Shaping a minibinder against a deazaflavin-dependent oxidoreductase

A tryptophan, the only one at the binding site, offers both a broad ring to pack against and an NH that can donate a hydrogen bond. It belongs to the target, a deazaflavin-dependent oxidoreductase of the nitroreductase family, paired here with a 70-residue helical minibinder. All structures and binding changes described are computed predictions, not measurements.

Target sequence: MDPAIRAAIEITPAAGTRDRIVDITTTGRRTGRPRRIEIFFYRAAGRTYLCSGTSGRPTSWYANLLAHPDFTFHLKQGIRSDIRARAVPVTDQEERRRILTEIVTDLNQPHNPGTITQPTHLRDWLDSRLVRVTFP

Starting binder sequence: MTKKEKKDEKIAKEMVEEIKKLEKPSEILKVFEKQGKKAAKIALIKLLKSGFLRNNEYAALRIELSKSIN

Predicted complex (target, then binder):
């Protein structure tokens, strides 16, 4: 993997939310057609994740990835690159809690507090749609 | 409220209405970047209180938006 691409994916916890903005192109579950959306990615335990932050309702990108896990990860912040990716749902309850705790902790930014703080509560994110992103 | 405060409040309300029509986080950030920091701060507080930024895929925006208005 190109070092510049690696650096854009392996962002530090101090990185701003803007650095997490990517596009993904999934295969539409019902149509089979490419579906490109803008989404955040997250880093936890040295790995890359996509996360809905909500529960109970399927999202189009999650349903598409469950049906067809190969997708394209589009870097567009500073560096532009289309990277082959694969989604692996995170279903183990203990693993989910560990990963979501790191994501929520990062969202609360204890290392970089802002002037407006309204904490993200882990209890609100426990039912998130969560996939690990691998780059073959 | 002073005349300046009323103007900032009006701009903030307009920002919130525009933002609620946008789908992309990048477009939402641009709305904040175009406005004065006071109006943007009011808009951020309104979005937080309304729940727009809480338990959805936009929750991450509140951190970046907080940074951008300081």
């Amino acid at each position: 993997m190109d070092p510049a691409i690696r650096a854009a994916i392996e962002i530090t916890p101090a990185a701003g939310t803007r650095d997490r903005i990517v596009d993904i192109t999934t295969t539409g579950r019902r149509t089979g057609r490419p579906r490109r959306i803008e989404i955040f990615f997250y880093r936890a335990a040295g790995r890359t994740y996509l996360c809905s932050g909500t529960s109970g309702r399927p999202t189009s990108w999650y349903a598409n990835l469950l049906a067809h896990p190969d997708f394209t990860f589009h870097l567009k912040q500073g560096i532009r690159s289309d990277i082959r990716a694969r989604a692996v749902p995170v279903t183990d309850q203990e693993e989910r809690r560990r990963i979501l705790t790191e994501i929520v902790t990062d969202l609360n930014q204890p290392h970089n507090p802002g002037t407006i703080t309204q904490p993200t509560h882990l209890r609100d994110w426990l039912d998130s749609r969560l996939v690990r992103v691998t780059f073959p | 409220m002073t005349k300046k405060e009323k103007k900032d409040e009006k701009i903030a309300k307009e920002m919130v209405e525009e933002i609620k029509k946008l789908e992309k986080p990048s477009e939402i950030l641009k709305v904040f970047e175009k406005q004065g920091k006071k109006a943007a701060k009011i808009a951020l507080i309104k979005l937080l209180k309304s729940g727009f930024l809480r338990n959805n895929e936009y929750a991450a925006l509140r951190i970046e938006l907080s940074k951008s208005i300081n």

The starting design, the first current lead, sets its second helix against target Arg18, Glu38 and Phe40. Its fourth helix reaches target Thr17, Leu107, Thr120 and Asp124, the neighbour of that tryptophan, Trp125. Every edit is made to the binder.

Round 1. Asn55→Tyr, Arg62→Leu and Glu64→Asp alter the fourth helix. Asn55 rests on target Asp124, Arg62 hydrogen-bonds to target Asn108, Gln118 and Thr120, and Glu64 meets target Thr17 and Arg18. The modelled interface deteriorates sharply, and the binder can no longer be placed reliably. Leucine cannot replace arginine's side-chain hydrogen bonds, which may contribute, but the edits cannot be separated.

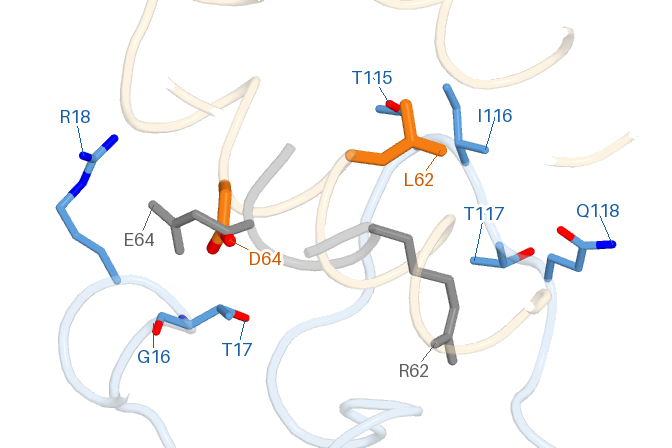
Arg62→Leu and Glu64→Asp near target Thr17, Arg18 and Gln118, with old side chains gray, new ones orange and target residues blue. These views use one predicted model apiece and draw its polar contacts as dashes; a bond that most other predictions lack is treated as absent in the text.

Round 2. Ile69→Lys puts a charge in the binder's tail, where isoleucine has no lasting contact with the target. It is predicted to diminish binding greatly. No dependable docking emerges, and the contacts do not explain why.

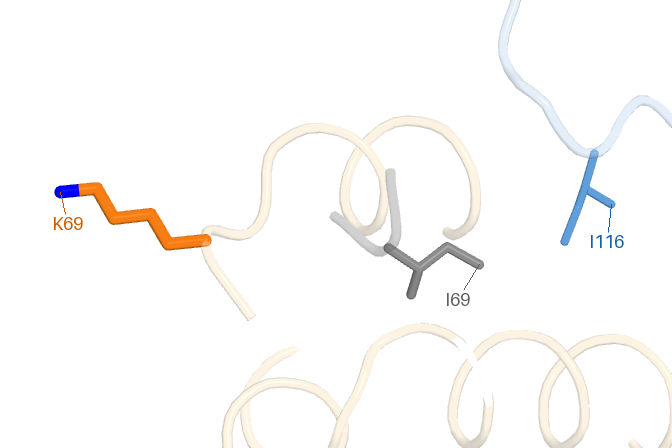
Ile69→Lys, shown with target Ile116.

Round 3. Ile45→Met replaces a branched third-helix residue, without a steady target partner, by a flexible one. The modelled interface deteriorates badly, leaving the binder's position uncertain. Disturbed packing within the binder is one possible cause.

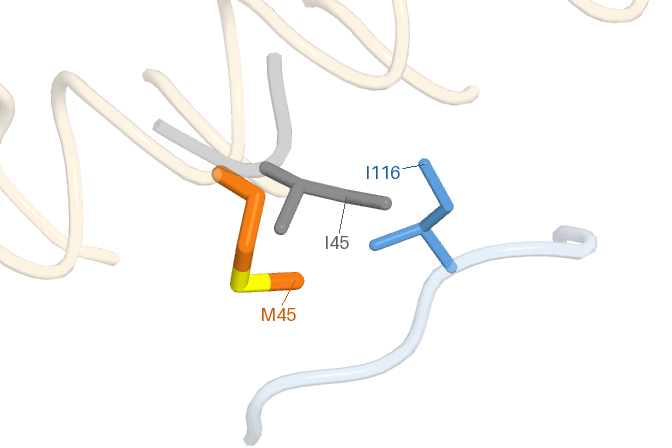
Ile45→Met, with target Ile116 in view.

Round 4. Lys41→Thr changes another third-helix residue that does not consistently touch the target. The edit is predicted to diminish binding severely, and no trustworthy arrangement remains. Threonine branches close to the backbone and suits helices less well than lysine, so the fold may suffer.

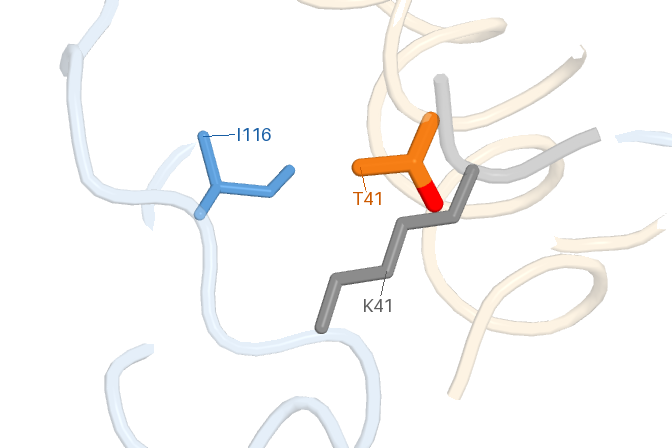
Lys41→Thr and target Ile116.

Round 5. Arg54→Ser, Asn56→His and Ile63→Met span the fourth helix and the loop before it. Arg54 grazes the target around Gln118 and Trp125, Asn56 brushes target Ser52 to Thr54, and Ile63 lies against target Leu107. The modelled interface deteriorates steeply. With the binder's placement unresolved, no single edit can be blamed.

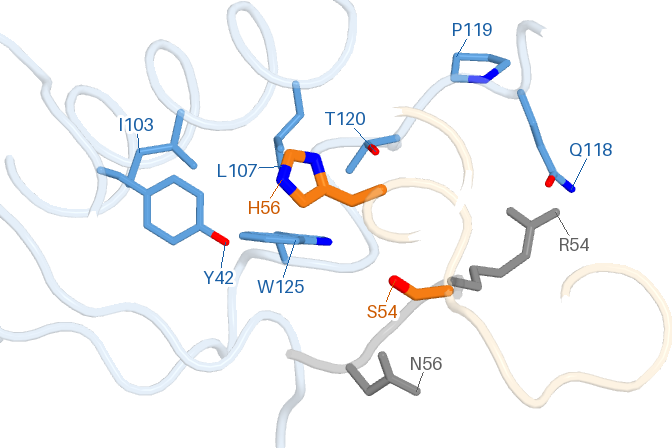
Asn56→His and Arg54→Ser among target Tyr42, Leu107, Gln118 and Trp125.

Round 6. Glu33→Asn replaces the second-helix residue that forms a salt bridge with target Arg18. This is predicted to diminish binding greatly, and the binder finds no convincing position. Asparagine is shorter and neutral, so losing the charge pair is the likely cause.

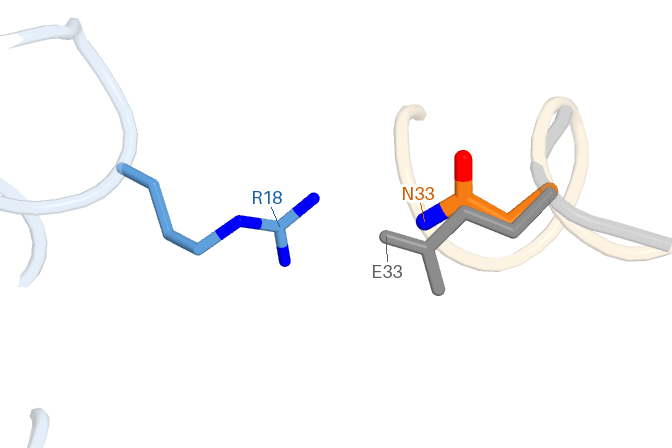
Glu33→Asn beside target Arg18.

Round 7. Ser66→Leu enlarges a residue late in the fourth helix that only skims target Thr115. The modelled interface improves greatly, and the variant becomes the current lead. Leu66 packs against target Ile116, plausibly sheltering nonpolar surface from water. Binder Arg54 also settles onto target Gln118, Pro119 and Thr120, although binder Glu64 stops packing against target Arg18.

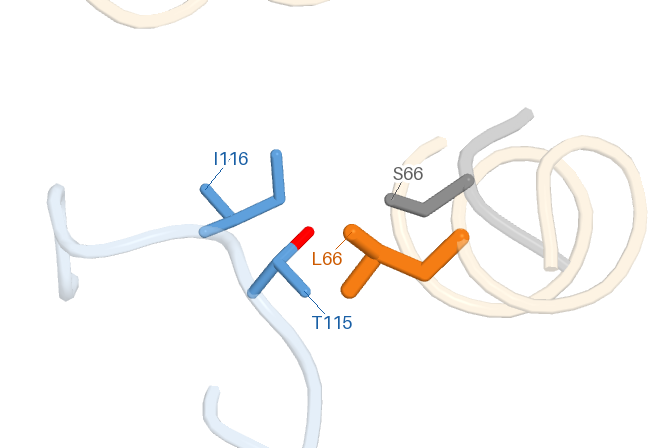
Ser66→Leu near target Thr115 and Ile116.

Round 8. Arg54→Gln, Ala60→Pro and Leu66→Ser come together. Arg54 lies along target Gln118 to Thr120 and pairs with target Asp124, Ala60 touches target Phe40 and Thr17, and Leu66 covers target Ile116. The combination is predicted to boost binding, and all three edits carry forward, undoing the earlier leucine. Gln54 makes a backbone hydrogen bond to target Ser55, Ser66 touches target His111, and Pro60 keeps alanine's contacts while adding target Tyr42 and Leu107. Binder Asn55 gains a hydrogen bond to target Trp125, while binder Arg62 loses one to target Asn108. Proline's ring may fill the hydrophobic patch better, though its share is not isolated.

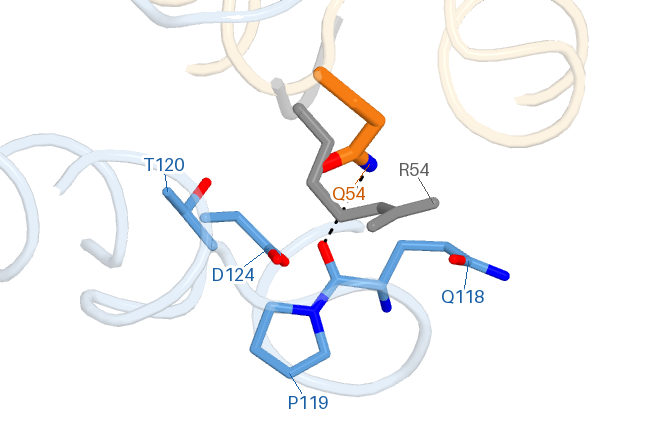
Arg54→Gln with target Gln118, Pro119, Thr120 and Asp124.

Round 9. The edits are Glu33→Arg, Asn55→Ala and Ala59→Trp. Glu33 pairs with target Arg18, Asn55 contacts target Thr54, Ser55, Asp124 and Trp125, and Ala59 nestles against target Leu107 and Trp125. The modelled interface deteriorates drastically, with no reliable docking. Charge repulsion at position 33, lost contacts at 55 and crowding at 59 are all plausible causes.

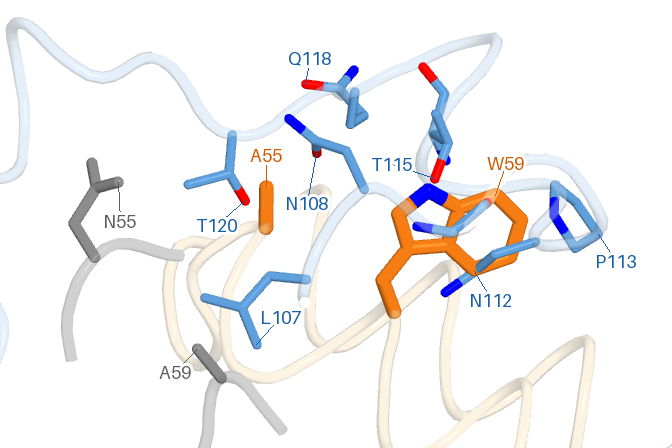
Asn55→Ala and Ala59→Trp with target Leu107, Asn108, Gln118 and Thr120.

Round 10. Asn55→His changes the start of the fourth helix, where asparagine bonds through its backbone to target Thr54 and Ser55, touches target Asp124 and hydrogen-bonds to target Trp125. The edit is predicted to boost binding and joins the current lead. His55 packs against target Asp124 and Trp125 and hydrogen-bonds to target Thr120, suggesting that a flat, polar ring suits this spot. Binder Phe52 gains contact with target Arg57, and binder Gln54 with target Gly53 and Ser55, though binder Glu57 loses a backbone bond to target Ser52.

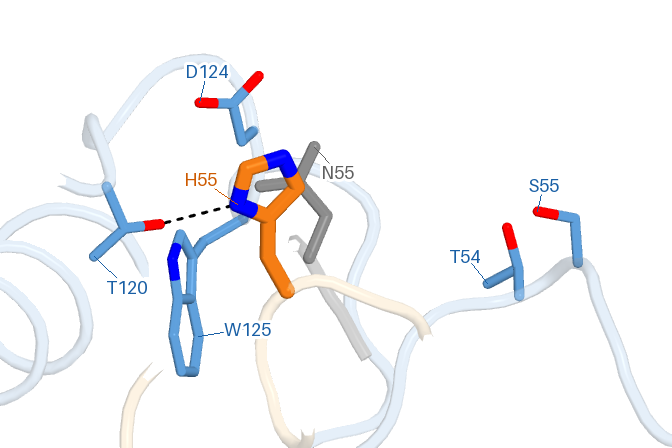
Asn55→His among target Thr54, Ser55, Thr120, Asp124 and Trp125.

Round 11. Glu64→Asp shortens a fourth-helix residue that forms a salt bridge with target Arg18 and a backbone bond to target Thr17. The modelled interface deteriorates sharply. Asp64 contacts target Gly16 and Thr17, but the salt bridge disappears and the binder shifts. The charge is unchanged, so reach is probably what matters.

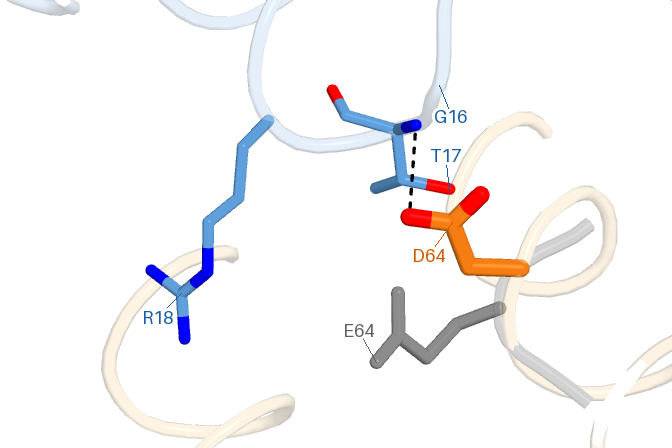
Glu64→Asp beside target Gly16, Thr17 and Arg18.

Round 12. Arg62→Asp reverses a charge in the middle of the fourth helix. In the current lead, arginine rests on target Ile116 and hydrogen-bonds to target Asn108 and the backbone of target Leu107 and Gln118. The swap is predicted to diminish binding greatly. Asp62 bonds only to target Thr117, presumably because a short acceptor cannot stand in for a long donor to backbone carbonyls.

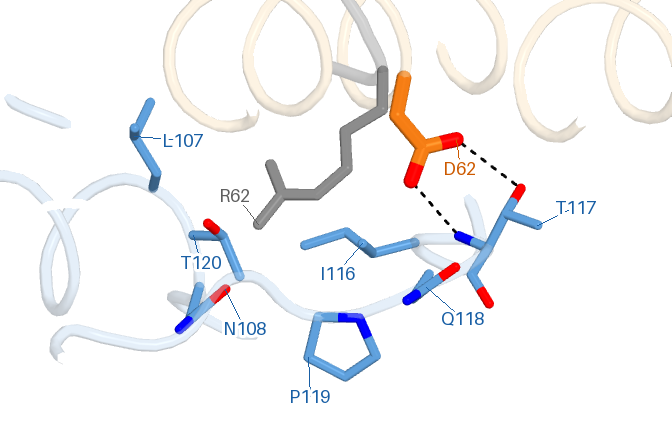
Arg62→Asp with target Leu107, Asn108, Ile116, Thr117 and Gln118.

Round 13. Ser26→Phe, Phe52→Asp and Arg62→Leu affect separate patches. Second-helix Ser26 hydrogen-bonds to target Glu38, loop residue Phe52 leans on target Arg57, and Arg62 links target Leu107, Asn108 and Gln118. The modelled interface deteriorates severely, leaving no credible placement. Removing the side-chain donors at 26 and 62 could explain this, but each edit's part is unknown.

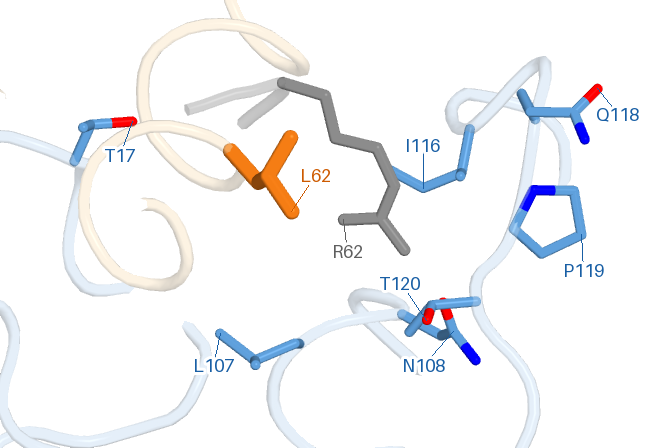
Arg62→Leu among target Leu107, Asn108, Ile116 and Gln118.

Round 14. Asn56→Ile makes an early fourth-helix position nonpolar. Asparagine hydrogen-bonds to the backbone of target Cys51 and Gly53, bonds through its own backbone to target Tyr42, and touches target Ser52 and Trp125. The edit is predicted to diminish binding. Ile56 still touches target Ser52 and Trp125 but makes none of those bonds, which suggests that packing alone falls short.

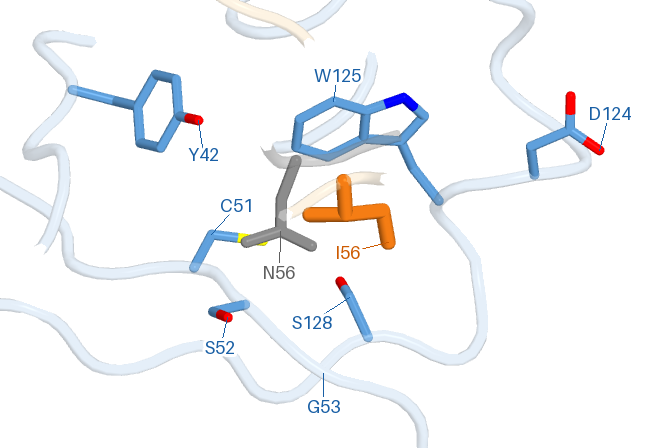
Asn56→Ile near target Tyr42, Cys51, Ser52, Gly53 and Trp125.

Round 15. Asn56→Leu replaces the same amide, which bonds to target Cys51 and Gly53. Here the modelled interface deteriorates greatly. Leu56 keeps the backbone bond to target Tyr42 and packs against target Cys51, Ser52, Thr54 and Trp125. Like isoleucine, it probably leaves the target's polar backbone without a partner, though the contacts do not explain the larger loss.

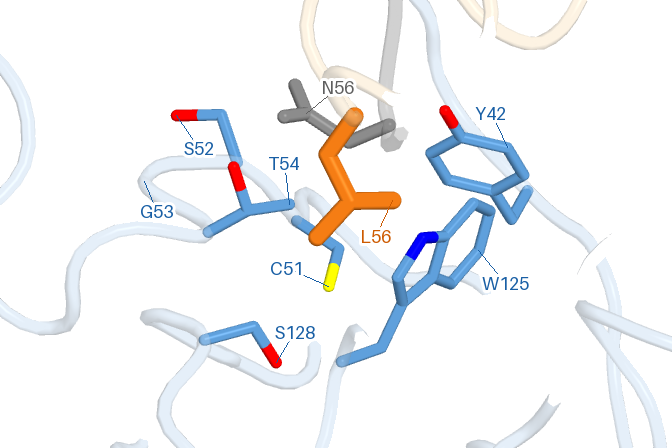
Asn56→Leu near target Tyr42, Cys51, Ser52, Thr54 and Trp125.

Round 16. Leu29→Phe enlarges a second-helix side chain lying against target Thr17 and Arg18. The change is predicted to diminish binding steeply. Phe29 retains only the Arg18 contact, and the binder moves, bringing its Ile45 and Leu48 onto target Ile116. The rigid ring may be too bulky for leucine's space.

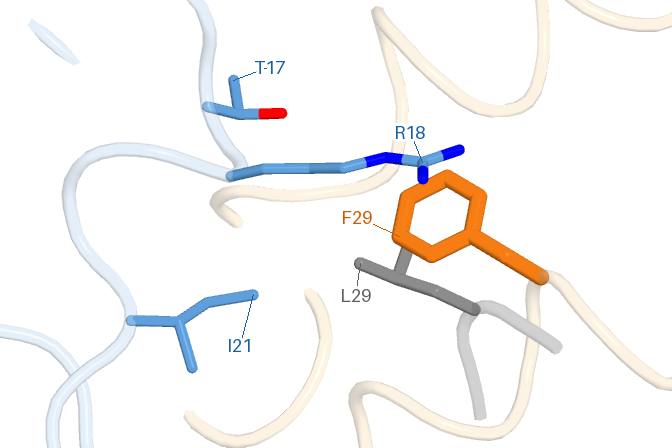
Leu29→Phe with target Thr17, Arg18 and Ile21.

Round 17. Phe52→Arg, His55→Gly and Arg62→Lys are combined. Phe52 touches target Arg57, His55 meets target Thr120, Asp124 and Trp125, and Arg62 bonds to target Leu107, Asn108 and Gln118. The modelled interface deteriorates badly. Arg52 sits near the like charge of target Arg57, Gly55 makes only a backbone bond to target Thr54, and Lys62 trades the Leu107 and Asn108 bonds for one to target Thr120. Repulsion, lost ring packing and altered hydrogen bonding may all contribute.

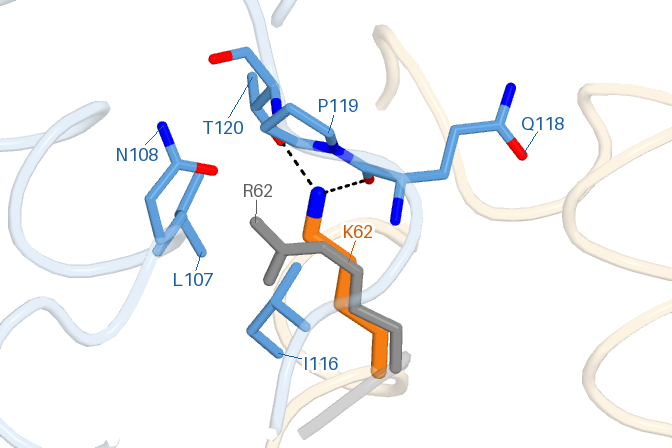
Arg62→Lys among target Leu107, Asn108, Ile116, Gln118 and Thr120.

The best design overall comes from round 10. It differs from the start by Arg54→Gln, Asn55→His and Ala60→Pro, and its modelled interface is greatly improved and confidently placed.

Final binder sequence: MTKKEKKDEKIAKEMVEEIKKLEKPSEILKVFEKQGKKAAKIALIKLLKSGFLQHNEYAPLRIELSKSIN

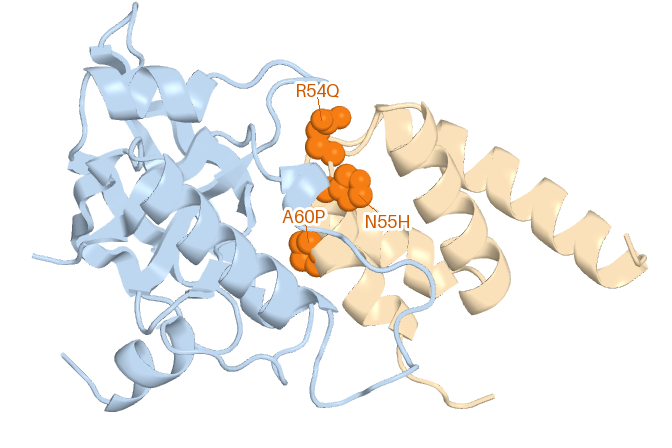
The whole final complex, with the target pale blue, the binder pale orange and side chains that differ from the start as orange spheres.

The predictions favor a binder whose fourth helix carries most of the interface. Beside target Trp125, they prefer a polar ring, histidine, at binder position 55 and an asparagine at 56 that can hydrogen-bond to the target's backbone. Position 62 is best served by arginine, a long donor reaching target Leu107, Asn108 and Gln118. Binder Pro60, against target Phe40 and Leu107, and binder Gln54, against target Ser55, are supported only as part of a combined change. Leucine at 66 helps in an earlier design but is absent from the best.

Around target Arg18, the predictions favor glutamates at binder positions 33 and 64, with leucine at 29. Binder Pro25 and Ser26 add packing and hydrogen bonds at target Glu38, though neither is tested alone. The models disfavor shortening or neutralizing those glutamates, a branched nonpolar residue at 56, an acid at 62 and a bulky ring at 29. They also counsel care at binder positions 41, 45 and 69, where edits to the starting design cost much predicted binding despite the lack of steady target contact.